Designing a nanobody against a transcriptional regulator from Liquorilactobacillus hordei

How does a protein hold on to a surface crowded with charges? Our target, a transcriptional regulator from Liquorilactobacillus hordei, presents helices on which acidic and basic side chains mingle with a few hydrophobic ones. Water already solvates those charges well, so a binder has to make up for whatever water it displaces.

The target sequence is: MKKSTVRKVEDILRDYPKIDRYIEKLEQKARYAAETTTITIDENKALNAFKKQRDVIDDCLNECSKDTEKIIKELYFKRYPQFTLNGIVENHIVSVGHNKAYQLRNNFIEDVAKGMGLYDL

We start from this nanobody of 114 residues: QVQLVESGGGLVQAEGSLRLSCLVSGDITDRPISGWYRQAPGKQREFVARIIGTSFTFYADSVRGRFTISKDNSKKTLYLQMGSLQPEDTAVYYCRLISGEEYWGQGTQVTVSS

The two are predicted to dock like this:
């Protein structure tokens, strides 16, 4: 998978904790626009994209192992991560070694990319 | 088939607390995506809270710090602990469950008086 695709998925994951806020703001604007005509086609596309991102990441989180959950939470869902991936392993946050931890993170990123239609072979 | 039954609504004074329950019946996956939504009169249904897996909880900004979503898988029950309730929290509250398909409960009324 290309490095640019990996970075894109990582940015999506970093925004995921805020995704409900983004969706709510655009849904409120859509409801208001039905009365005042203020929402654009581009804003409606953004709303649908955020809902897709949420749904894909929700499914991936729901299907992954607990060690994967801990890795993704620490690396992407914290505003200020305490550990790198190596730090997660060294501090026994997960029960797997370094090579397996790398594989778990990369597999999760790949699963999100596939769900988003961003995957390249 | 999956059914969701909310309970625990009622009338409460401002700054009060309520605990909503959503009993899930039927065949579901072990780890459904679960959440609470609400609909005030004349408004569209809006997101309140969701729980994913065992530990990921997410909240609307309007309820963050006041509401807590949780679940008890052994009882097949989703909870919403509501604290520091305000009149703006008055709504019909719905539980939502995604398990292959999306399911909604019939709702429970919460009314917060000033």
């Amino acid at each position: 998978m290309k490095k640019s695709t990996v970075r894109k998925v990582e940015d999506i994951l970093r925004d995921y904790p805020k995704i409900d806020r983004y969706i709510e703001k655009l849904e409120q604007k859509a409801r208001y626009a039905a009365e005042t005509t203020t929402i654009t086609i581009d804003e409606n596309k953004a709303l649908n994209a955020f809902k897709k991102q949420r749904d894909v990441i929700d499914d991936c989180l729901n299907e992954c192992s607990k060690d994967t959950e801990k890795i993704i939470k620490e690396l992407y869902f914290k505003r200020y991560p305490q550990f790198t991936l190596n730090g997660i392993v060294e501090n026994h946050i997960v029960s797997v070694g370094h090579n397996k931890a790398y594989q778990l993170r990369n597999n999760f990123i790949e699963d999100v990319a596939k769900g988003m239609g961003l995957y390249d072979l | 088939q999956v059914q969701l039954v909310e309970s625990g609504g009622g009338l409460v004074q401002a700054e009060g607390s309520l605990r909503l329950s959503c009993l899930v019946s039927g065949d579901i996956t072990d780890r459904p995506i679960s959440g609470w939504y609400r609909q005030a009169p004349g408004k569209q249904r809006e997101f309140v809270a969701r729980i994913i897996g065992t530990s990921f909880t997410f909240y609307a900004d309007s309820v963050r710090g006041r509401f807590t979503i949780s679940k008890d898988n052994s009882k097949k029950t989703l909870y919403l602990q509501m604290g520091s309730l305000q009149p703006e929290d008055t709504a019909v509250y719905y539980c939502r469950l995604i398990s292959g398909e999306e399911y909604w409960g019939q709702g429970t009324q919460v009314t917060v008086s000033s």

Every structure and outcome here comes from prediction, and none from measurement. Residues are numbered sequentially along each chain, without an antibody numbering scheme.

In the starting model, the binder's CDR2 loop places Arg50 near the target's Asp20 and Asp58, Phe56 against Leu61 and Phe77, and Phe58 against Tyr16 and Pro17. CDR1 meets the target around Asn62. A script chooses the mutations, and each candidate is built on and compared with the best design so far, which we call the template.

1. With R50N, predicted binding comes out far weaker than for the template. The binder's Arg50 forms salt bridges with target Asp20 and Asp58, despite the nearby positive charge of target Arg54. With asparagine, the model cannot place the binder reliably. A short, neutral amide probably cannot replace that charge pairing.

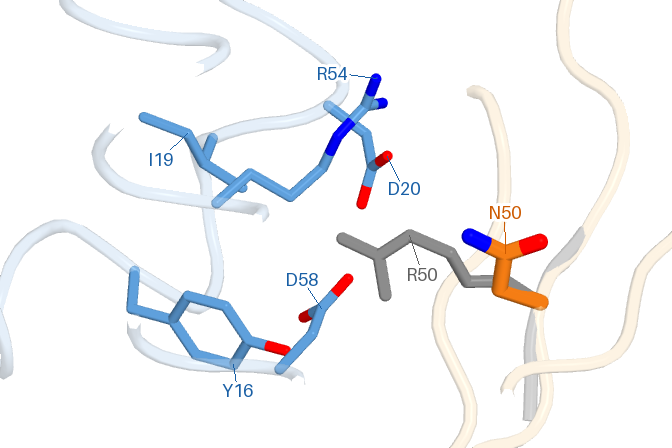
R50N is overlaid on the template's pose near target Asp20, Arg54 and Asp58, with the old side chain gray, the new one orange and target residues blue. In every panel, a dashed line is a polar contact in that particular model; the text goes by what most predictions agree on, which may be fewer bonds.

2. The predicted outcome for R50Q with F56W, relative to the template, is a large loss. Glutamine removes the charge at binder position 50, while tryptophan enlarges a ring that rests against target Leu61, Glu69, Lys73 and Phe77. No dependable pose emerges, and either mutation could be responsible.

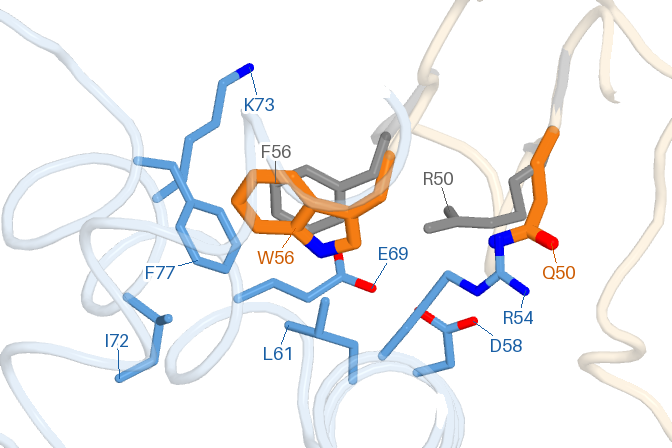
R50Q and F56W are overlaid on the template's pose near target Asp58, Leu61, Lys73 and Phe77.

3. With I33L and F56V, the candidate is predicted to rank far below the template. The binder's Ile33, in CDR1, lies against target Asp58 and Asn62. Leucine changes the branching there, and valine at 56 may be too short to reach the target's Leu61 and Phe77. Without a trustworthy pose, both explanations remain guesses.

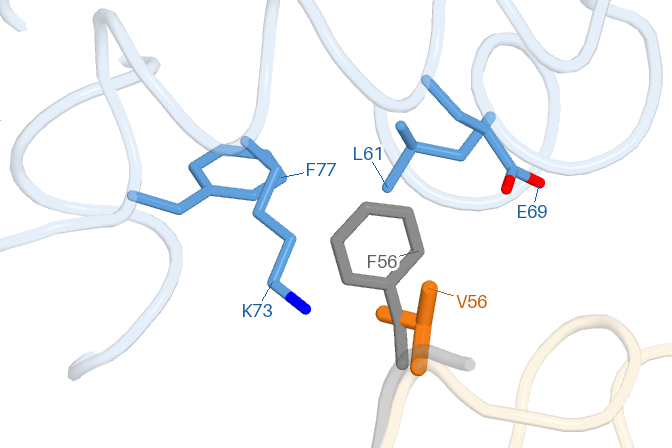
F56V is overlaid on the template's pose among target Leu61, Glu69, Lys73 and Phe77.

4. With I33T and F56L, predicted binding comes out far stronger. The binder's Thr33 trades nonpolar contact with target Asp58 and Asn62 for a hydrogen bond to Asn62. Leu56 keeps all the neighbors that phenylalanine had, and binder Arg50 settles against target Asp20. A hydroxyl plausibly suits the polar surroundings of position 33, although we cannot divide the credit. Both mutations enter the template.

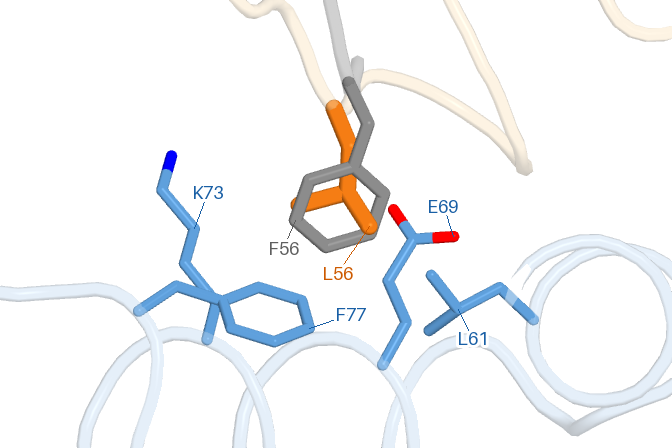
F56L is shown among target Leu61, Glu69, Lys73 and Phe77.

5. For R50Q with L56W, the computed outcome against this new template is a large loss. The binder's Arg50 has a hydrogen bond to target Tyr16 as well as its salt bridges, and Leu56 sits against target Leu61 and Phe77. As in the second candidate, glutamine and tryptophan leave the docking uncertain, perhaps through lost charge, excess bulk or both.

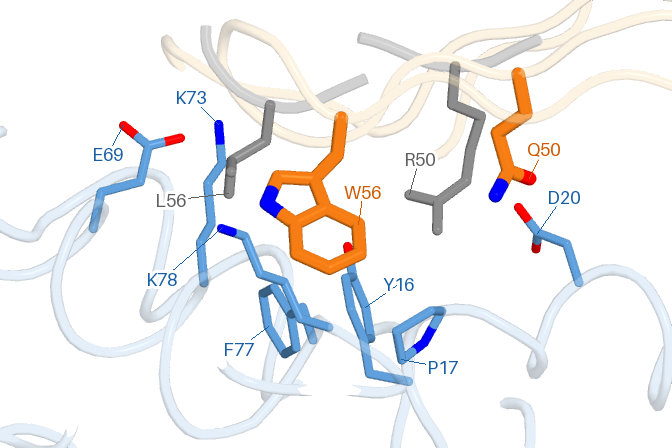
R50Q and L56W are shown with target Tyr16, Asp20, Lys73 and Phe77.

6. With L56P and R96K, we expect the binder to rank far below the template. In CDR3, lysine preserves the positive charge that Arg96 holds near target Arg54. Proline takes away leucine's reach toward target Leu61 and Phe77 and constrains the backbone. That looks like the harsher change, but the mutations come together and give no reliable structure to inspect.

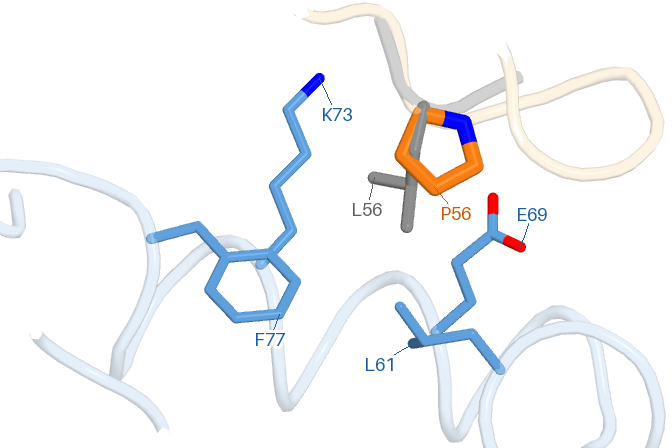
L56P is overlaid on the template's pose beside target Leu61, Glu69, Lys73 and Phe77.

7. With T54R and L56I, modelled binding comes out about equal to the template's. The binder's Thr54 hydrogen bonds to target Glu69. Arginine makes a salt bridge there, leans on target Lys66 and bonds to the backbone of target Cys64. Meanwhile, binder Arg31 loses its own bond to that backbone, and Ile56 lacks leucine's contact with target Lys73. Gains and losses may cancel, and the template stays.

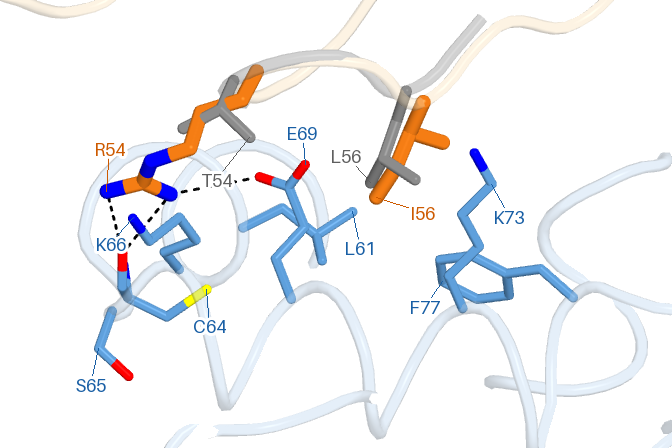
T54R and L56I are shown with target Leu61, Cys64, Lys66, Glu69 and Lys73.

8. The predicted outcome for P32T with I98S is a gain over the template. Binder position 32 only grazes target Asn62, before and after, and position 98 has no lasting contact in either form. Hydrogen bonds involving backbone even disappear, between binder Arg31 and target Cys64 and between binder Thr54 and target Glu69. The contacts do not explain this gain. Both mutations are carried forward.

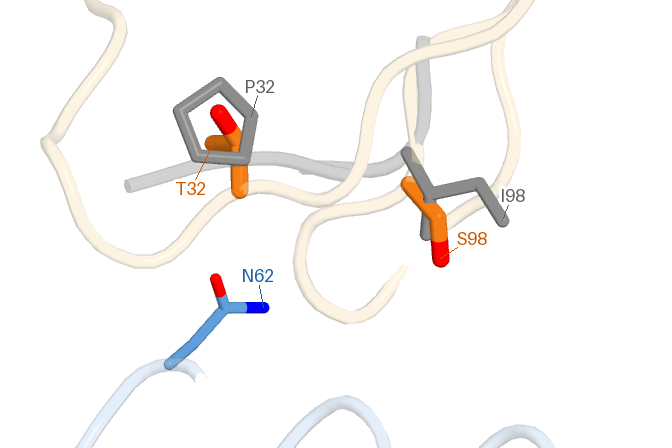
P32T and I98S are shown with target Asn62.

9. With R50K, the candidate is predicted to rank above the template. Lysine keeps the hydrogen bond to target Tyr16 and the salt bridge to Asp20, while giving up contact with target Asp58 and Arg54. Elsewhere, binder Arg31 gains hydrogen bonds to the target backbone at Leu61 and Cys64, as does binder Gln44 at Glu24. The smaller cation may serve the acid without pressing against a target arginine. Lys50 joins the template.

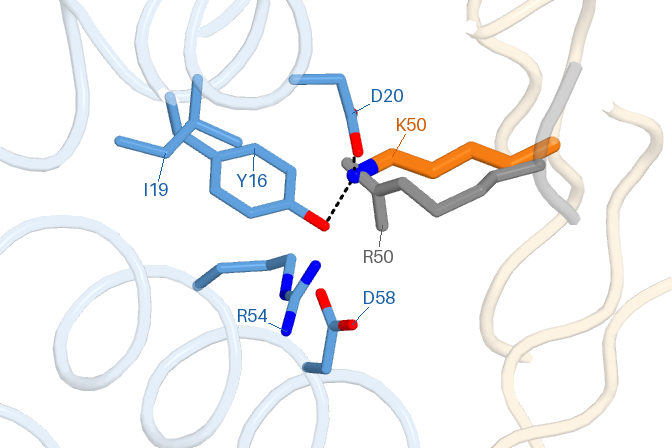
R50K is shown among target Tyr16, Asp20, Arg54 and Asp58.

10. With F58L and R96P, computed binding comes out far weaker. The binder's Phe58 lies against target Tyr16, Pro17 and Phe77, a surface that leucine may cover poorly. Proline removes the like charge near target Arg54 but could distort CDR3. The model finds no convincing placement, so the cause stays open.

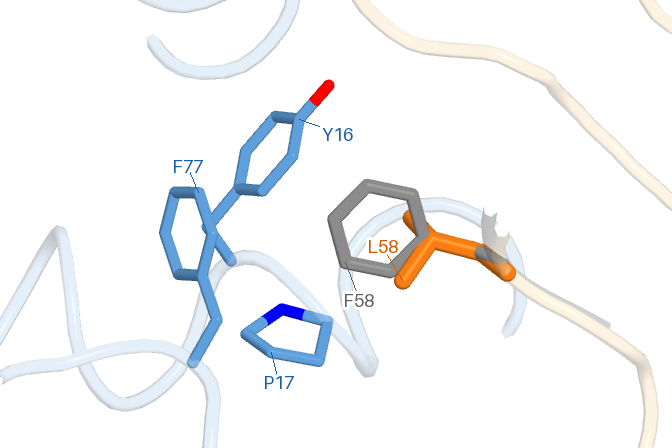
F58L is overlaid on the template's pose beside target Tyr16, Pro17 and Phe77.

11. For F58P with R96F, the predicted result is a large loss against the template. Neither new residue keeps steady contact with the target. The aromatic packing at 58 is gone, and binder Lys50 loses its hydrogen bond to target Tyr16 and its close fit against Asp20. New contacts elsewhere, including binder Gln44 against target Glu27, apparently do not compensate.

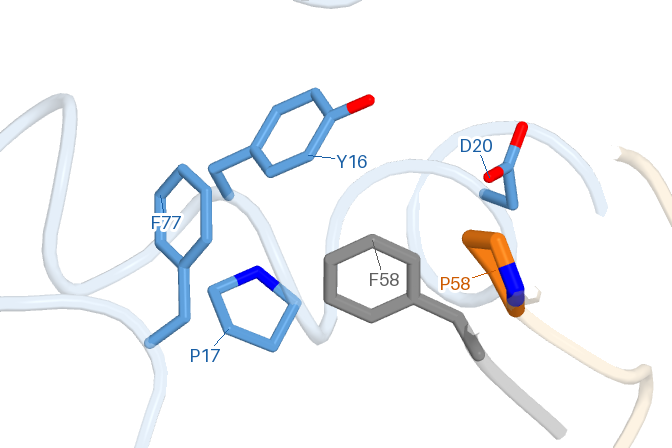
F58P is shown with target Tyr16, Pro17, Asp20 and Phe77.

12. With T32V and T54G, the binder is expected to rank alongside the template. Val32 brushes target Asn62 just as threonine does. Gly54 loses the side-chain hydrogen bond to target Glu69 but retains one through its backbone, which suggests that the hydroxyl is dispensable. We keep the existing template.

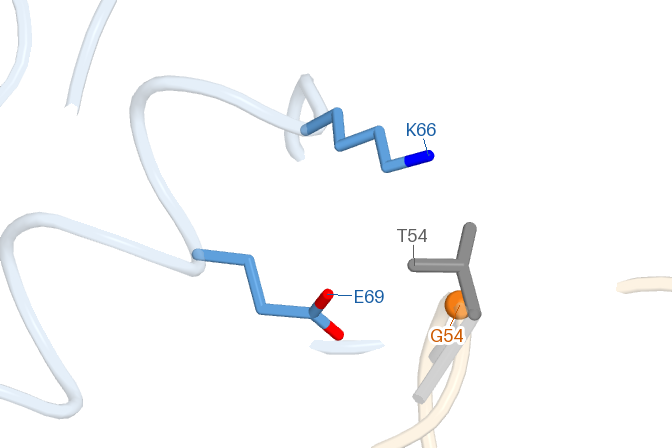
T54G is shown beside target Lys66 and Glu69.

13. With I52N and G53Y, predicted binding comes out weaker than for the template. Binder position 52 exchanges packing against target Tyr16 and Leu61 for a hydrogen bond to Glu69. Tyr53 keeps glycine's backbone bond to target Asn62 and also rests against it. Binder Arg31 and Phe47, however, lose hydrogen bonds. The new contacts may not repay those losses and the missing hydrophobic cover.

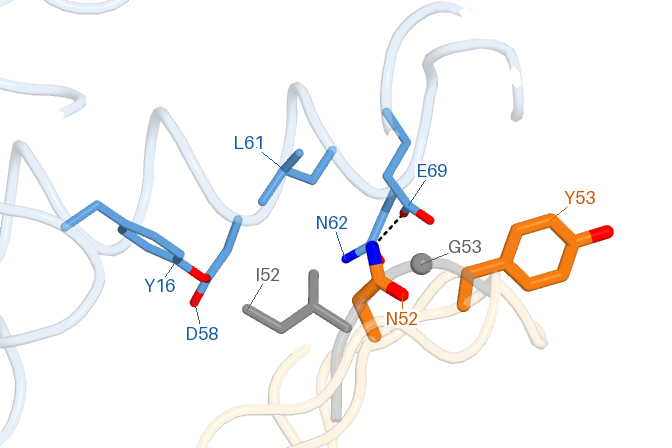
I52N and G53Y are shown with target Tyr16, Leu61, Asn62 and Glu69.

14. The computed outcome for K50W, compared with the template, is a large loss. The binder's lysine engages target Tyr16 and Asp20, whereas tryptophan yields no credible pose. Its bulky, neutral ring cannot form a salt bridge. Together with R50N and R50K, this suggests that the position needs a positive charge.

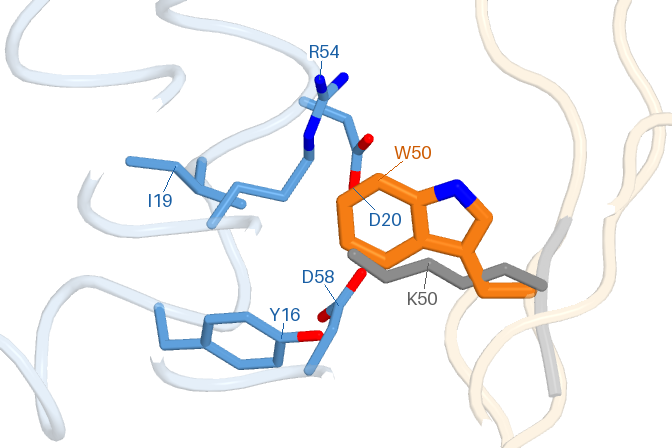
K50W is overlaid on the template's pose near target Tyr16, Asp20, Arg54 and Asp58.

15. With S55A and L56F, the prediction puts the candidate far below the template. The binder's Ser55 hydrogen bonds to target Glu69 through both side chain and backbone, and alanine keeps neither interaction. Phe56 still touches target Lys73 and Phe77 but loses Leu61 and Glu69. Since phenylalanine reaches them all in the starting design, the loop may have shifted, and we cannot blame the ring alone.

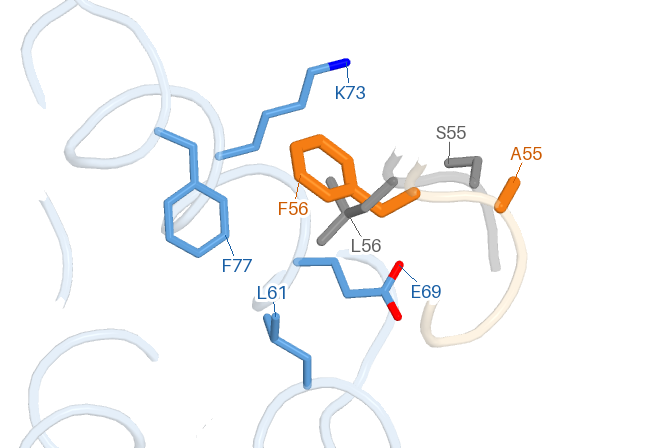
S55A and L56F are shown with target Leu61, Glu69, Lys73 and Phe77.

16. With S55R and L56D, modelled binding comes out far weaker. A long cation replaces the small serine beside target Glu69, and a carboxylate replaces the leucine against target Leu61 and Phe77. Burying a charge on that hydrophobic patch would probably be costly, though the pose is too uncertain to confirm it.

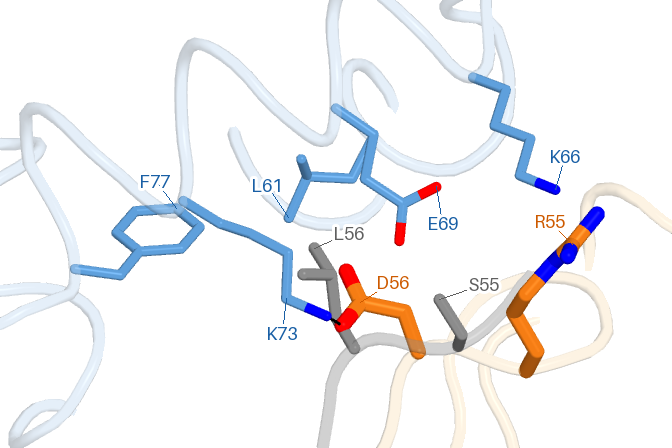
S55R and L56D are shown with target Leu61, Lys66, Glu69 and Phe77.

17. For R31L with F58Y, the predicted outcome is a large loss against the template. The binder's Arg31 bonds to the target backbone at Leu61, Asn62 and Cys64 and pairs with Glu69, while leucine finds no lasting partner. The binder docks differently, with Tyr58 against target Glu63 instead of Tyr16, Pro17 and Phe77. Either mutation could drive that move.

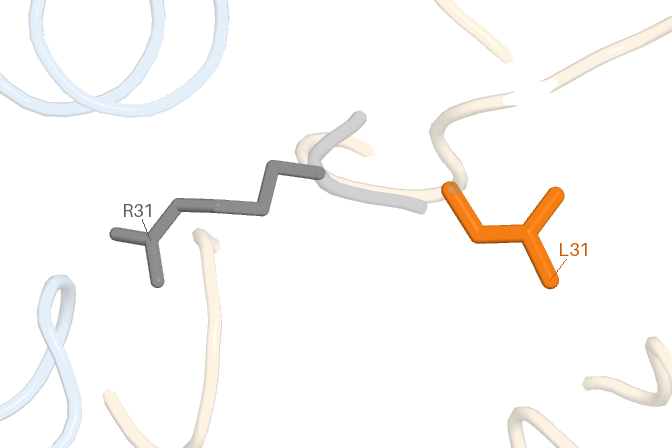
R31L is shown with the old binder overlaid on the new pose, and no target residue is close enough to be drawn.

18. With T32S and I52V, the candidate is predicted to rank above the template. Ser32 still only skims target Asn62. Val52 stays against target Leu61 and exchanges Tyr16 for Asp58. Binder Arg31 gains contact with target Glu63, although it and binder Phe47 lose hydrogen bonds. A smaller hydrophobic residue may let CDR2 sit more comfortably, but neither mutation is tested alone. Both are kept.

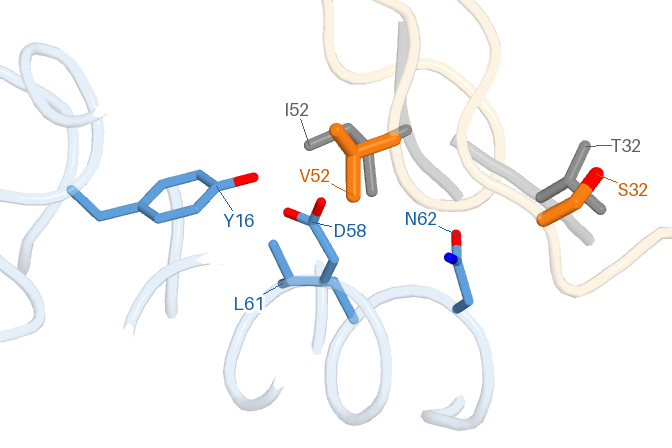
T32S and I52V are shown with target Tyr16, Asp58, Leu61 and Asn62.

That candidate is the best overall and is predicted to bind far better than the starting nanobody. Relative to the start, it carries P32S, I33T, R50K, I52V, F56L and I98S.

Its sequence is: QVQLVESGGGLVQAEGSLRLSCLVSGDITDRSTSGWYRQAPGKQREFVAKIVGTSLTFYADSVRGRFTISKDNSKKTLYLQMGSLQPEDTAVYYCRLSSGEEYWGQGTQVTVSS

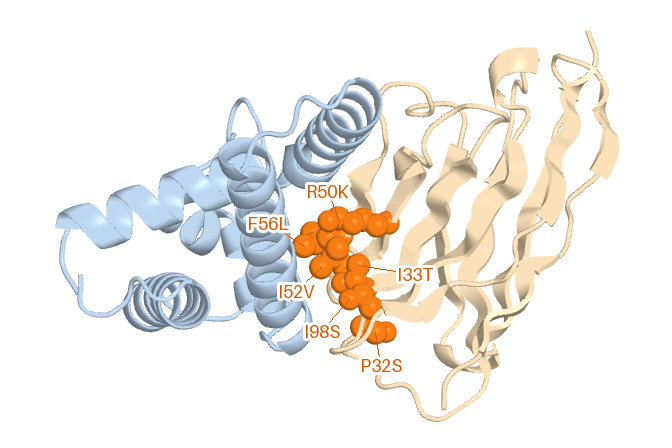
The final complex is shown with the target pale blue, the binder pale orange and the side chains that differ from the start as orange spheres.

So what does this target want from a binder? The predictions favor an interface carried mainly by CDR2. The clearest preference is a positive charge at binder position 50, with lysine ahead of arginine. In the final model, that lysine bonds to target Tyr16 and pairs with both Asp20 and Asp58.

The other preferences are more tentative, because they come from paired mutations. The predictions favor modest aliphatic side chains at binder positions 52 and 56, valine and leucine, around target Leu61, and phenylalanine at 58 against target Tyr16, Pro17 and Phe77. Around these they favor polar residues: threonine at 33 for target Asp58 and Asn62, serine at 55 near target Lys66 and Glu69, and arginine at 31 beside target Asn62. Binder positions 32 and 54 appear more tolerant.

The changes to avoid, as far as the predictions go, are neutralizing position 50, putting proline at 56 or 58, and replacing the hydrophobic side chains at 52 and 56 with polar or much bulkier ones.